# Reading mutations in a minibinder against a thioesterase domain-containing protein

The binder covered a patch of strands and a short loop on its target, a thioesterase domain-containing protein. Small side chains on this surface lay among several positively charged arginines.

Target sequence: MSQGHPILAGDHTSRWMGITVDRAEYGHAQIRMTLREEMLNGFGIAHGGMVFAFADTCFALACNDPAGDGSTITVASGVDINFIASAHRGQELTAVGTVRAQAGRSGVYDIQVTAEGRLVAEFRGRSRTIPNPALRAATPAERPDEVPAGAPAEQPVLQPAQPSAPQPEEV

Starting 76-residue minibinder: GKTYRWEIEVKADEPSEEAEEAKDELDEMILKAVEKGKVKNKEDLKALVEKYSKEIEEKAKFVKGLKFELVKLIEN

The predicted pose of the binder on its target:
């Protein structure tokens, strides 16, 4: 069994958050982290952005097959989150992500975040599978290089395509 | 609720970006219906595939030979 999902290897944010992975398989992921003082907002409760980042990591693990060959990646094309209850310093958060529907290059995933069993947030992620930009950037184009060595040169995340044909009107 | 995974094959007389985009649109229309609670079982999903395929084929007649076939459907 893999000890980690490949997408976590370079994920400094997940390492900083102290995320541990209970399960990471295509369509289903479960992760945990302990809420630290650095993760609190000015009211002394979990910063909404930290809860979001935690749920987003779970989403990424659920929608990217750990057995994939790396030719594609699956990224967020749209998300929403509802914050249900506060979480407090020292509590262990759990995120469970499950596929709701998936076909072709598109998917919808639900992530539930709990703090020691109490629902903290509900996250809905829409995903899009795209060709891996790292493979396309393996030979940089000839252009004046204005980017310092070590700076990221990654392409923007592909936004979801809007339907190109109008929906039929109901009669 | 139930979860759905499916695979639709697109066919056209010639491979094209337009044919692949039409399949993406079909998938997205069905995904939206699932999100709205319009799909309660496999039969509902199959019916939507047929309905939306026909609508897209009509709108995209410029893609010669455009057809869609549901080749896999998993309900959990």
């Amino acid at each position: 069994m893999s000890q980690g999902h490949p997408i976590l290897a370079g994920d400094h944010t997940s390492r900083w958050m102290g995320i541990t992975v209970d399960r990471a398989e295509y369509g289903h992921a479960q992760i945990r982290m302990t809420l630290r003082e650095e993760m609190l907002n000015g009211f002394g409760i979990a910063h909404g952005g930290m809860v979001f980042a935690f749920a987003d990591t779970c989403f990424a693990l659920a929608c990217n097959d750990p057995a994939g060959d790396g030719s594609t990646i699956t990224v967020a094309s749209g998300v929403d989150i509802n914050f249900i209850a506060s979480a407090h310093r020292g509590q262990e958060l759990t995120a469970v992500g499950t596929v709701r529907a998936q076909a072709g290059r598109s998917g919808v995933y639900d992530i539930q975040v709990t703090a020691e069993g109490r629902l903290v947030a509900e996250f809905r992620g829409r995903s899009r599978t795209i060709p891996n930009p790292a493979l396309r950037a393996a030979t940089p184009a000839e252009r004046p290089d204005e980017v310092p060595a070590g700076a990221p040169a990654e392409q923007p995340v592909l936004q979801p395509a809007q339907p190109s044909a109008p929906q039929p009107e109901e009669v | 609720g139930k979860t759905y995974r499916w695979e639709i094959e697109v066919k056209a007389d010639e491979p094209s970006e337009e044919a692949e985009e039409a399949k993406d649109e079909l998938d997205e229309m069905i995904l939206k219906a699932v999100e709205k609670g319009k799909v309660k079982n496999k039969e509902d999903l199959k019916a939507l595939v047929e309905k939306y395929s026909k609508e897209i084929e009509e709108k995209a007649k410029f893609v010669k030979g455009l057809k869609f076939e549901l080749v896999k459907l998993i309900e959990n």

All structures and binding outcomes here were computed rather than measured.

At the start, the binder's first strand paired with the backbone of target Arg100 and Gln102. Its first helix set Leu31 and Val34 against target Ala101, while binder Asp24, Glu28 and Glu35 formed salt bridges with target arginines. Each trial was compared with the working design, the best variant up to that point.

## 1. Trp6Val

Trp6Val was predicted to leave the interaction with the target about the same. Valine lost the tryptophan's packing against target Ala101 and Ala103 but kept the backbone hydrogen bond to Gln102, which suggested that strand pairing mattered more here than the large ring. The working design kept Trp6.

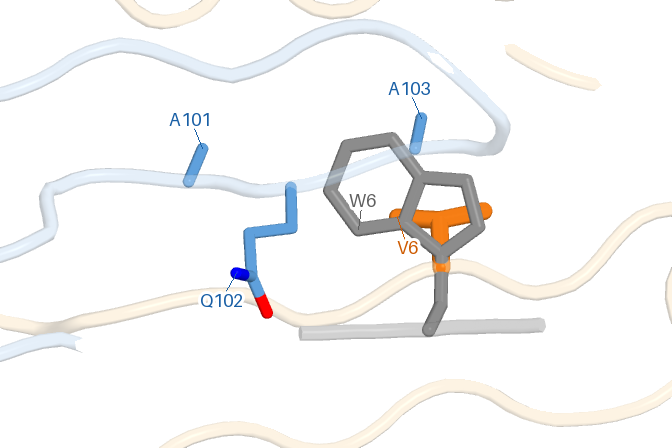
Trp6Val beside target Ala101, Gln102 and Ala103, with the old side chain gray, the new one orange and target residues blue. In every panel, a dashed line is a polar contact in that particular model; the discussion ignores those that don't recur across predictions.

## 2. Arg5Ile

In the predictions, Arg5Ile appeared to boost binding. Arginine had reached from the binder's strand to target Tyr26, touching it and hydrogen-bonding to its backbone. Isoleucine rested against target Gln102 instead, and binder Thr3 gained a hydrogen bond to the backbone of target Val99. Beta-branched residues favor strands, so isoleucine may have steadied the pairing. The mutation joined the working design.

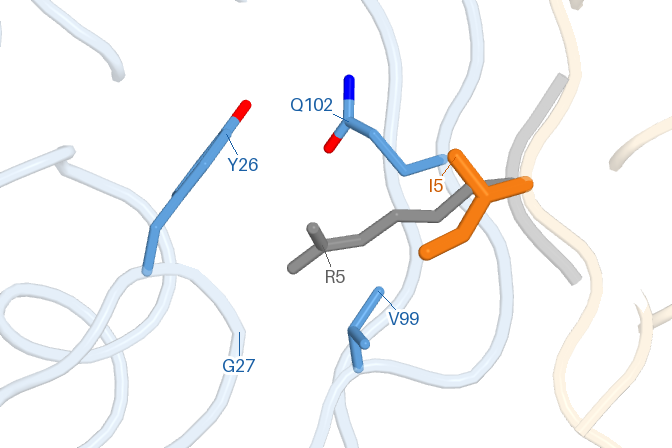
Arg5Ile with target Tyr26, Val99 and Gln102.

## 3. Asp27Gly

With Asp27Gly, the modelled association seemed to deteriorate sharply. The aspartate had sat against target Ala103, whereas the variant could not be placed reliably on the target. Glycine removed the side chain and may also have loosened the helix. Asp27 stayed.

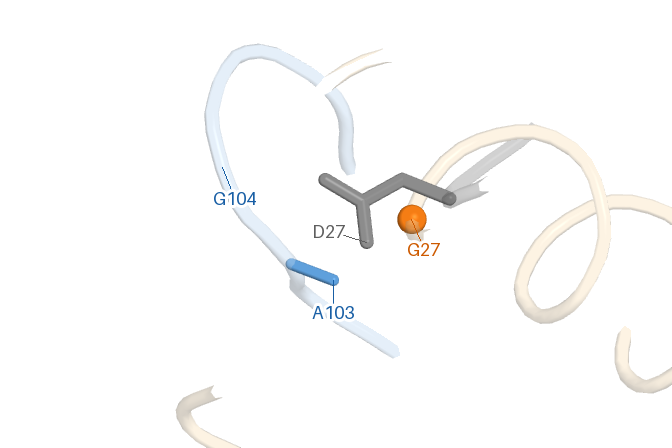
Asp27Gly near target Ala103 and Gly104.

## 4. Glu28Gln

For Glu28Gln, predicted binding was higher. This helix glutamate had hydrogen-bonded to target Ser106 and formed salt bridges with Arg126 and Arg128, while glutamine only grazed Ser106 and Arg128. Those losses did not explain the gain. The helix may have settled better overall, since binder Val34 now met target Arg100 and binder Glu35 lay against target Arg126, though also near the like-charged Asp80. Gln28 was carried forward.

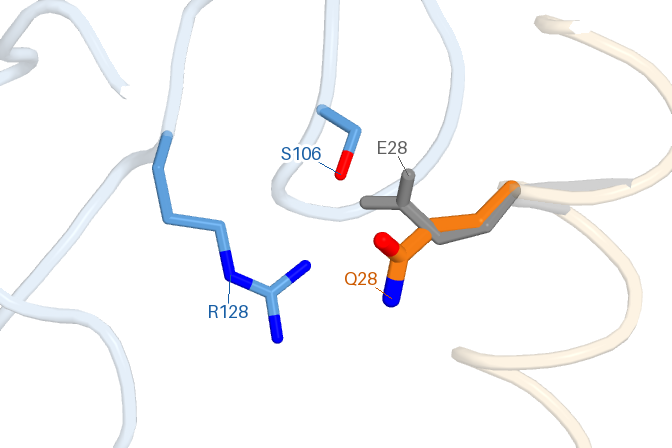
Glu28Gln with target Ser106 and Arg128, the old binder overlaid on the new pose.

## 5. Ile5Asn

Once the binder carried Ile5Asn, its predicted affinity fell steeply. Asparagine hardly reached target Gln102, where isoleucine had packed. Being polar and a poorer strand former, it probably gave up both contact and backbone support. The working design retained Ile5.

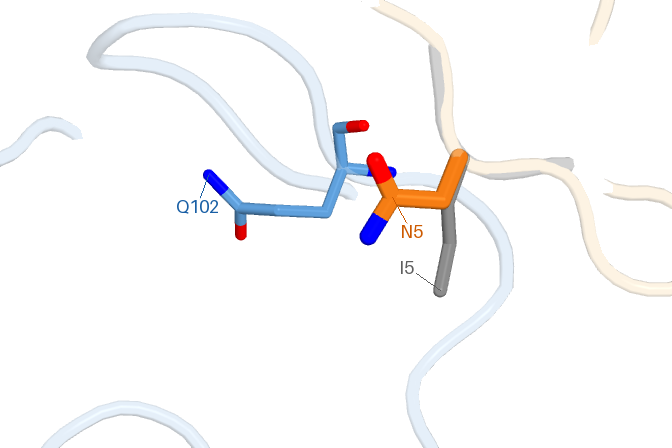
Ile5Asn beside target Gln102, the old binder overlaid on the new pose.

## 6. Asp24Val + Glu35Ser

By the model's reckoning, Asp24Val + Glu35Ser made a far weaker binder than the working design. Valine lost the salt bridges to target Arg105 and Arg128. Serine kept a backbone hydrogen bond to target Arg124 but lost the bridge to Arg126 and the packing against both. Removing two helix acids that faced arginines was the likely cause, though their shares could not be separated. Neither mutation was kept.

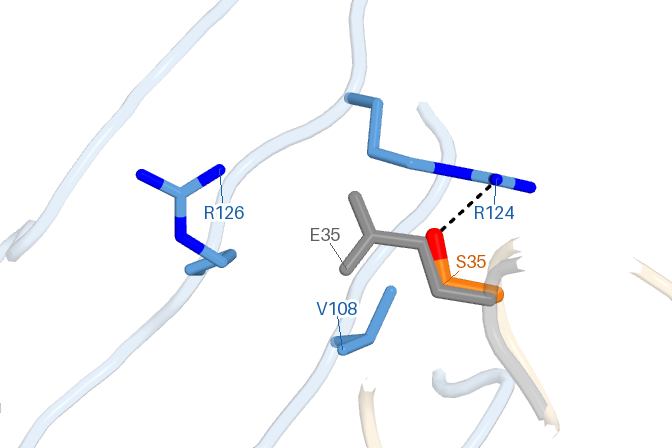
Glu35Ser with target Val108, Arg124 and Arg126.

## 7. Tyr4Trp + Gln28Glu

Tyr4Trp + Gln28Glu weakened the computed interaction. Tryptophan preserved the backbone pairing with target Arg100 and Gln102, but its binder neighbors Lys2, Thr3 and Ile5 lost contacts there. Glutamate regained its bonds to target Ser106 and Arg128. Because this reversed the favorable mutation of trial 4, the decline could not be pinned on tryptophan. Both were dropped.

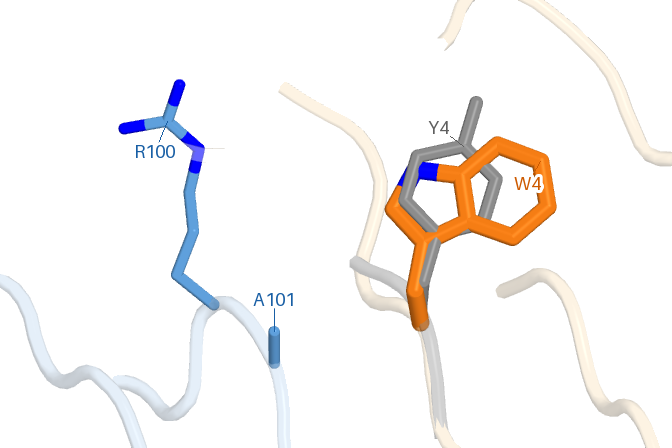
Tyr4Trp beside target Arg100 and Ala101.

## 8. Tyr4Val + Glu35Asn

As modelled, Tyr4Val + Glu35Asn appeared to compromise binding. Valine maintained the strand's backbone bonds at position 4. Asparagine hydrogen-bonded to target Arg124 but, being neutral, could not replace the glutamate's salt bridge to Arg126. The lost charge plausibly contributed, although neither mutation was tested alone. The working design was unchanged.

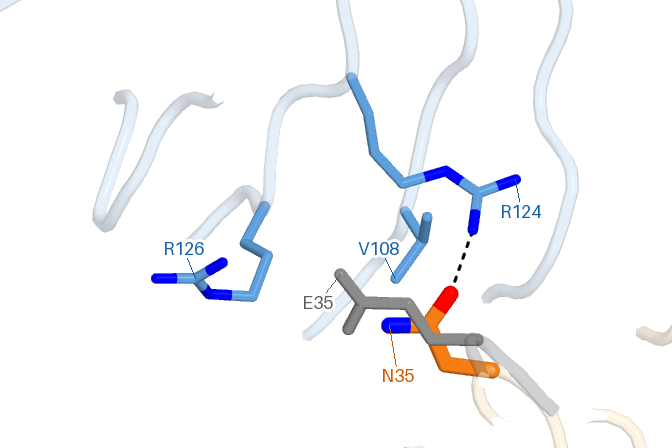
Glu35Asn with target Val108, Arg124 and Arg126.

## 9. Lys2Trp

With Lys2Trp, the predicted association seemed to hold. This loop position kept its backbone hydrogen bond to target Arg100, and the new ring leaned on that arginine while binder Thr3 ceased to. One contact may simply have replaced another. Lys2 remained.

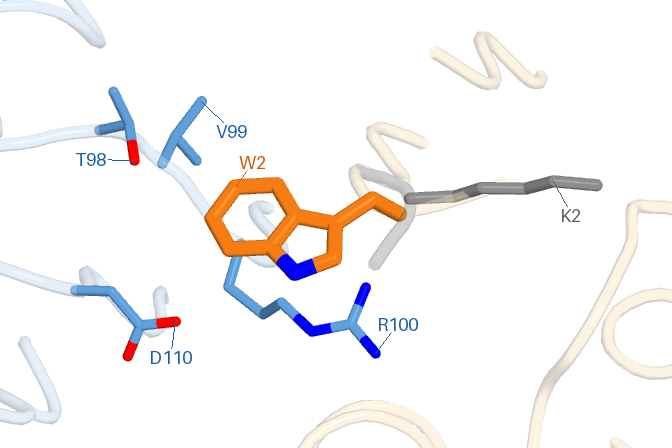
Lys2Trp with target Thr98, Val99, Arg100 and Asp110.

## 10. Gln28Leu

For Gln28Leu, computed binding was lower. Glutamine had lightly touched target Ser106 and Arg128, and leucine only brushed Ser106. A hydrophobic side chain probably suited these polar neighbors less well, with no new packing to compensate. Gln28 stayed.

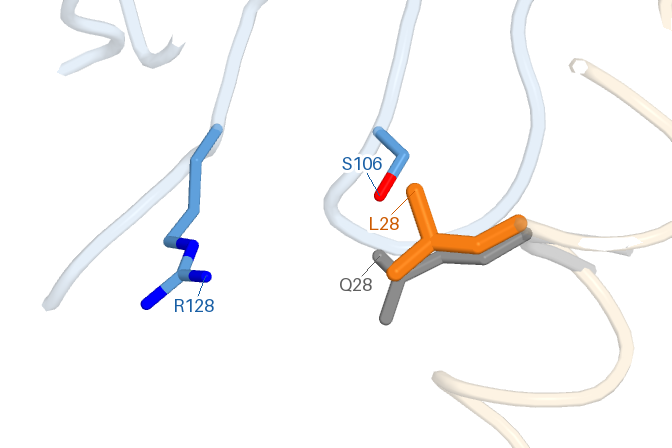
Gln28Leu near target Ser106 and Arg128.

## 11. Asp27Ser

When the binder carried Asp27Ser, its expected affinity dropped heavily. Serine made only glancing contact with target Ala103, where aspartate had packed, and a new hydrogen bond from binder Gln28 to target Ser106 did not offset the decline. Like glycine, serine may have been too small for the site. It was set aside.

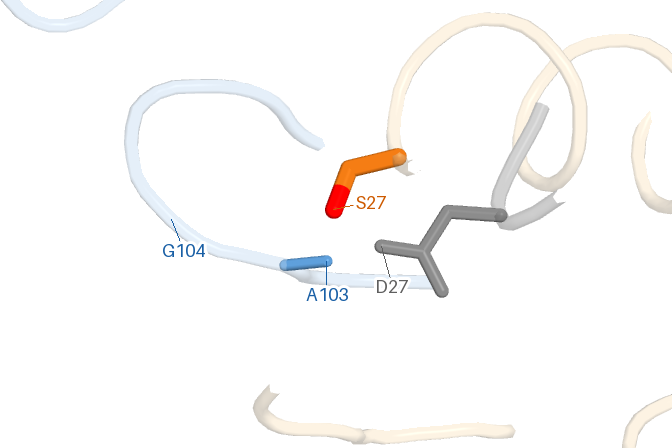
Asp27Ser near target Ala103 and Gly104.

## 12. Thr3Tyr

The model rated the Thr3Tyr variant a weaker binder than the working design. Tyrosine still lay against target Val99 and Arg100 but lost threonine's hydrogen bond to the Val99 backbone. Binder Glu35 also lost some contacts. Threonine's hydroxyl, held close to the strand, was probably better placed than one at the tip of a ring. Thr3 was retained.

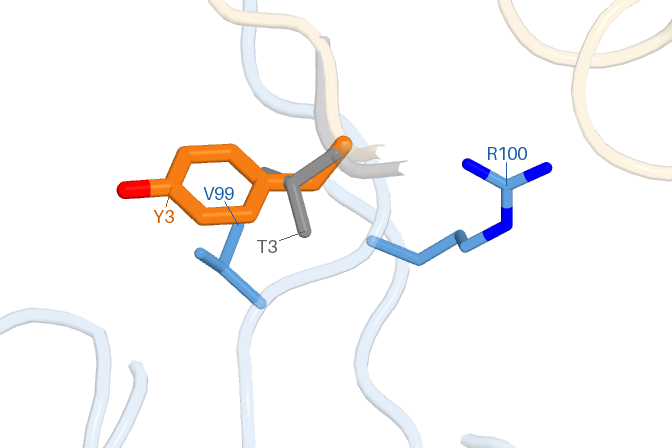
Thr3Tyr beside target Val99 and Arg100.

## 13. Glu20Asp + Ala33Gln

In the computed comparison, Glu20Asp + Ala33Gln appeared to boost binding. Neither helix position made lasting contact with the target, before or after. Elsewhere, binder Asp24 gained packing against target Arg105, and binder Val34 lost it against target Arg100. These shifts did not clearly explain the improvement, and neither mutation could be credited alone. Both entered the working design.

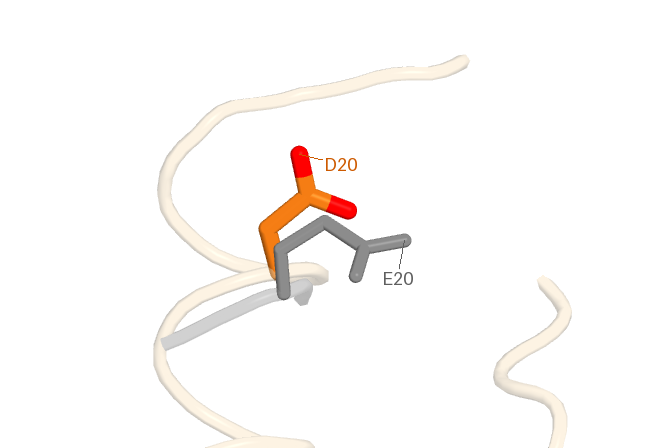
Glu20Asp, with no target residue near enough to be drawn.

## 14. Tyr4Trp + Leu31Phe

With Tyr4Trp + Leu31Phe, the modelled association seemed to deteriorate badly. Position 4 kept its backbone bonds. Leucine had covered target Ser106, Gly107 and Val108, and phenylalanine added Ala101, Gln102 and Ala103. However, binder Val34, Ile5 and Asp27 lost their packing against those added residues. The ring may have crowded out its neighbors, though tryptophan could also have contributed. The pair was discarded.

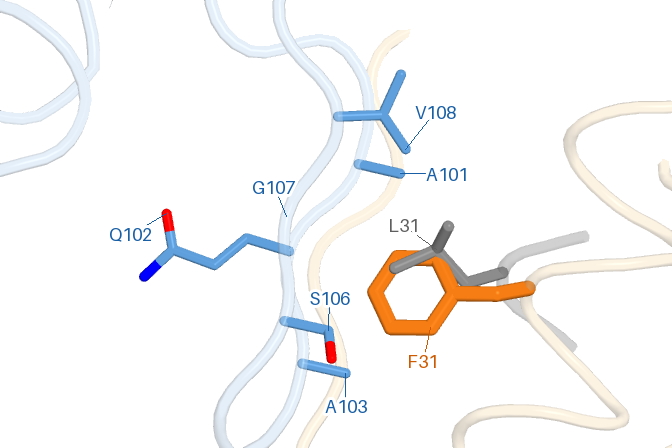
Leu31Phe with target Ala101 to Ala103 and Ser106 to Val108.

## 15. Asp27Phe + Gln28Val

For Asp27Phe + Gln28Val, predicted binding was far lower. Aspartate had rested on target Ala103, and glutamine had skimmed Ser106 and Arg128. The variant had no dependable bound structure, so new contacts could not be read. A bulky ring near the target loop, valine's poor fit to helices, or both may have been responsible. Neither was adopted.

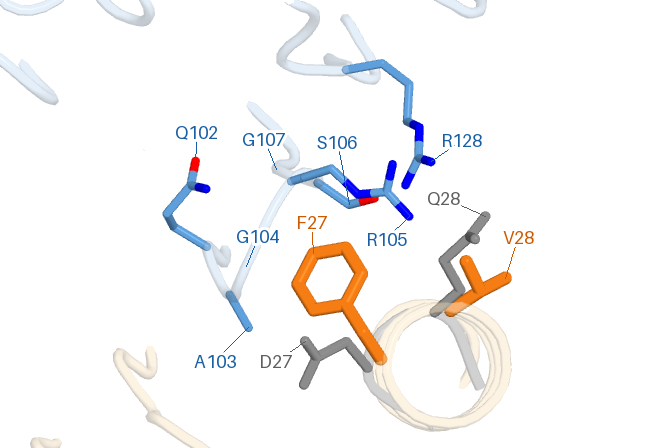
Asp27Phe + Gln28Val overlaid on the earlier design's pose, with target Gln102 to Gly107 and Arg128.

## 16. Asp27Glu + Val34Ile

Once the binder carried Asp27Glu + Val34Ile, its predicted affinity fell. Both helix residues grew by one carbon and kept their target partners, Ala103 and Ala101 respectively, while binder Leu31 lost contact with target Gly107. The extra bulk may have disturbed a close fit, but either mutation could have done so. The working design stood.

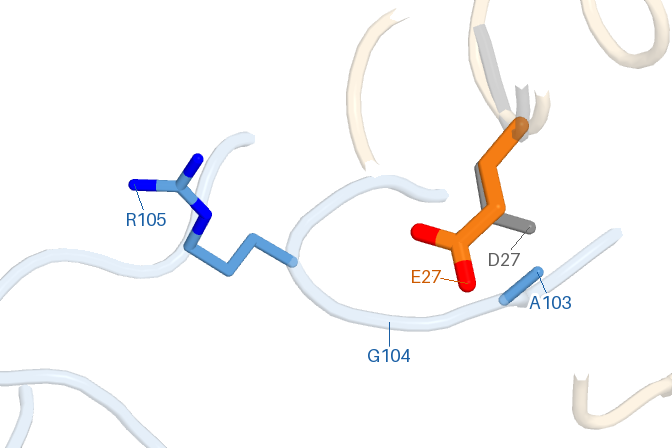
Asp27Glu with target Ala103, Gly104 and Arg105, the old binder overlaid on the new pose.

## The resulting design and the target's preferences

The best design combined Arg5Ile + Glu20Asp + Glu28Gln + Ala33Gln. It was predicted to bind far better than the start, with a confidently modelled interface.

Final sequence: GKTYIWEIEVKADEPSEEADEAKDELDQMILKQVEKGKVKNKEDLKALVEKYSKEIEEKAKFVKGLKFELVKLIEN

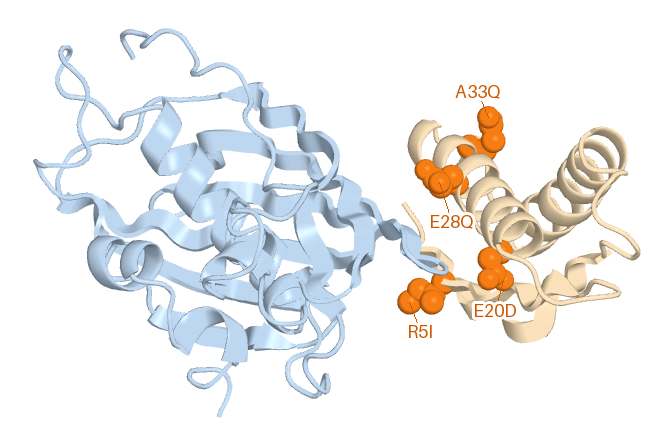
The final complex, with the target pale blue, the binder pale orange and side chains that differ from the start as orange spheres.

The predictions favored a binder strand paired with target Arg100 and Gln102 through the backbone of positions 4 and 6. Between and beside these, they preferred a short hydrogen-bonding threonine at 3 and a hydrophobic, beta-branched isoleucine at 5. Positions 2 and 6 tolerated the replacements tried.

On the binder's helix, they favored aspartate at 27 against target Ala103, and neutral, polar glutamine at 28. Binder Leu31 and Val34 supplied moderately sized hydrophobic packing, while Asp24 and Glu35 paired with target arginines. Binder Asp20 and Gln33 helped as a pair without steady target contact.

The predictions argued against shrinking binder residue 27, and against asparagine at 5, tyrosine at 3, and glutamate or leucine at 28. Replacing Tyr4, removing the acids at 24 and 35, and enlarging 27, 31 or 34 also accompanied weaker predicted binding, although that evidence came only from paired mutations.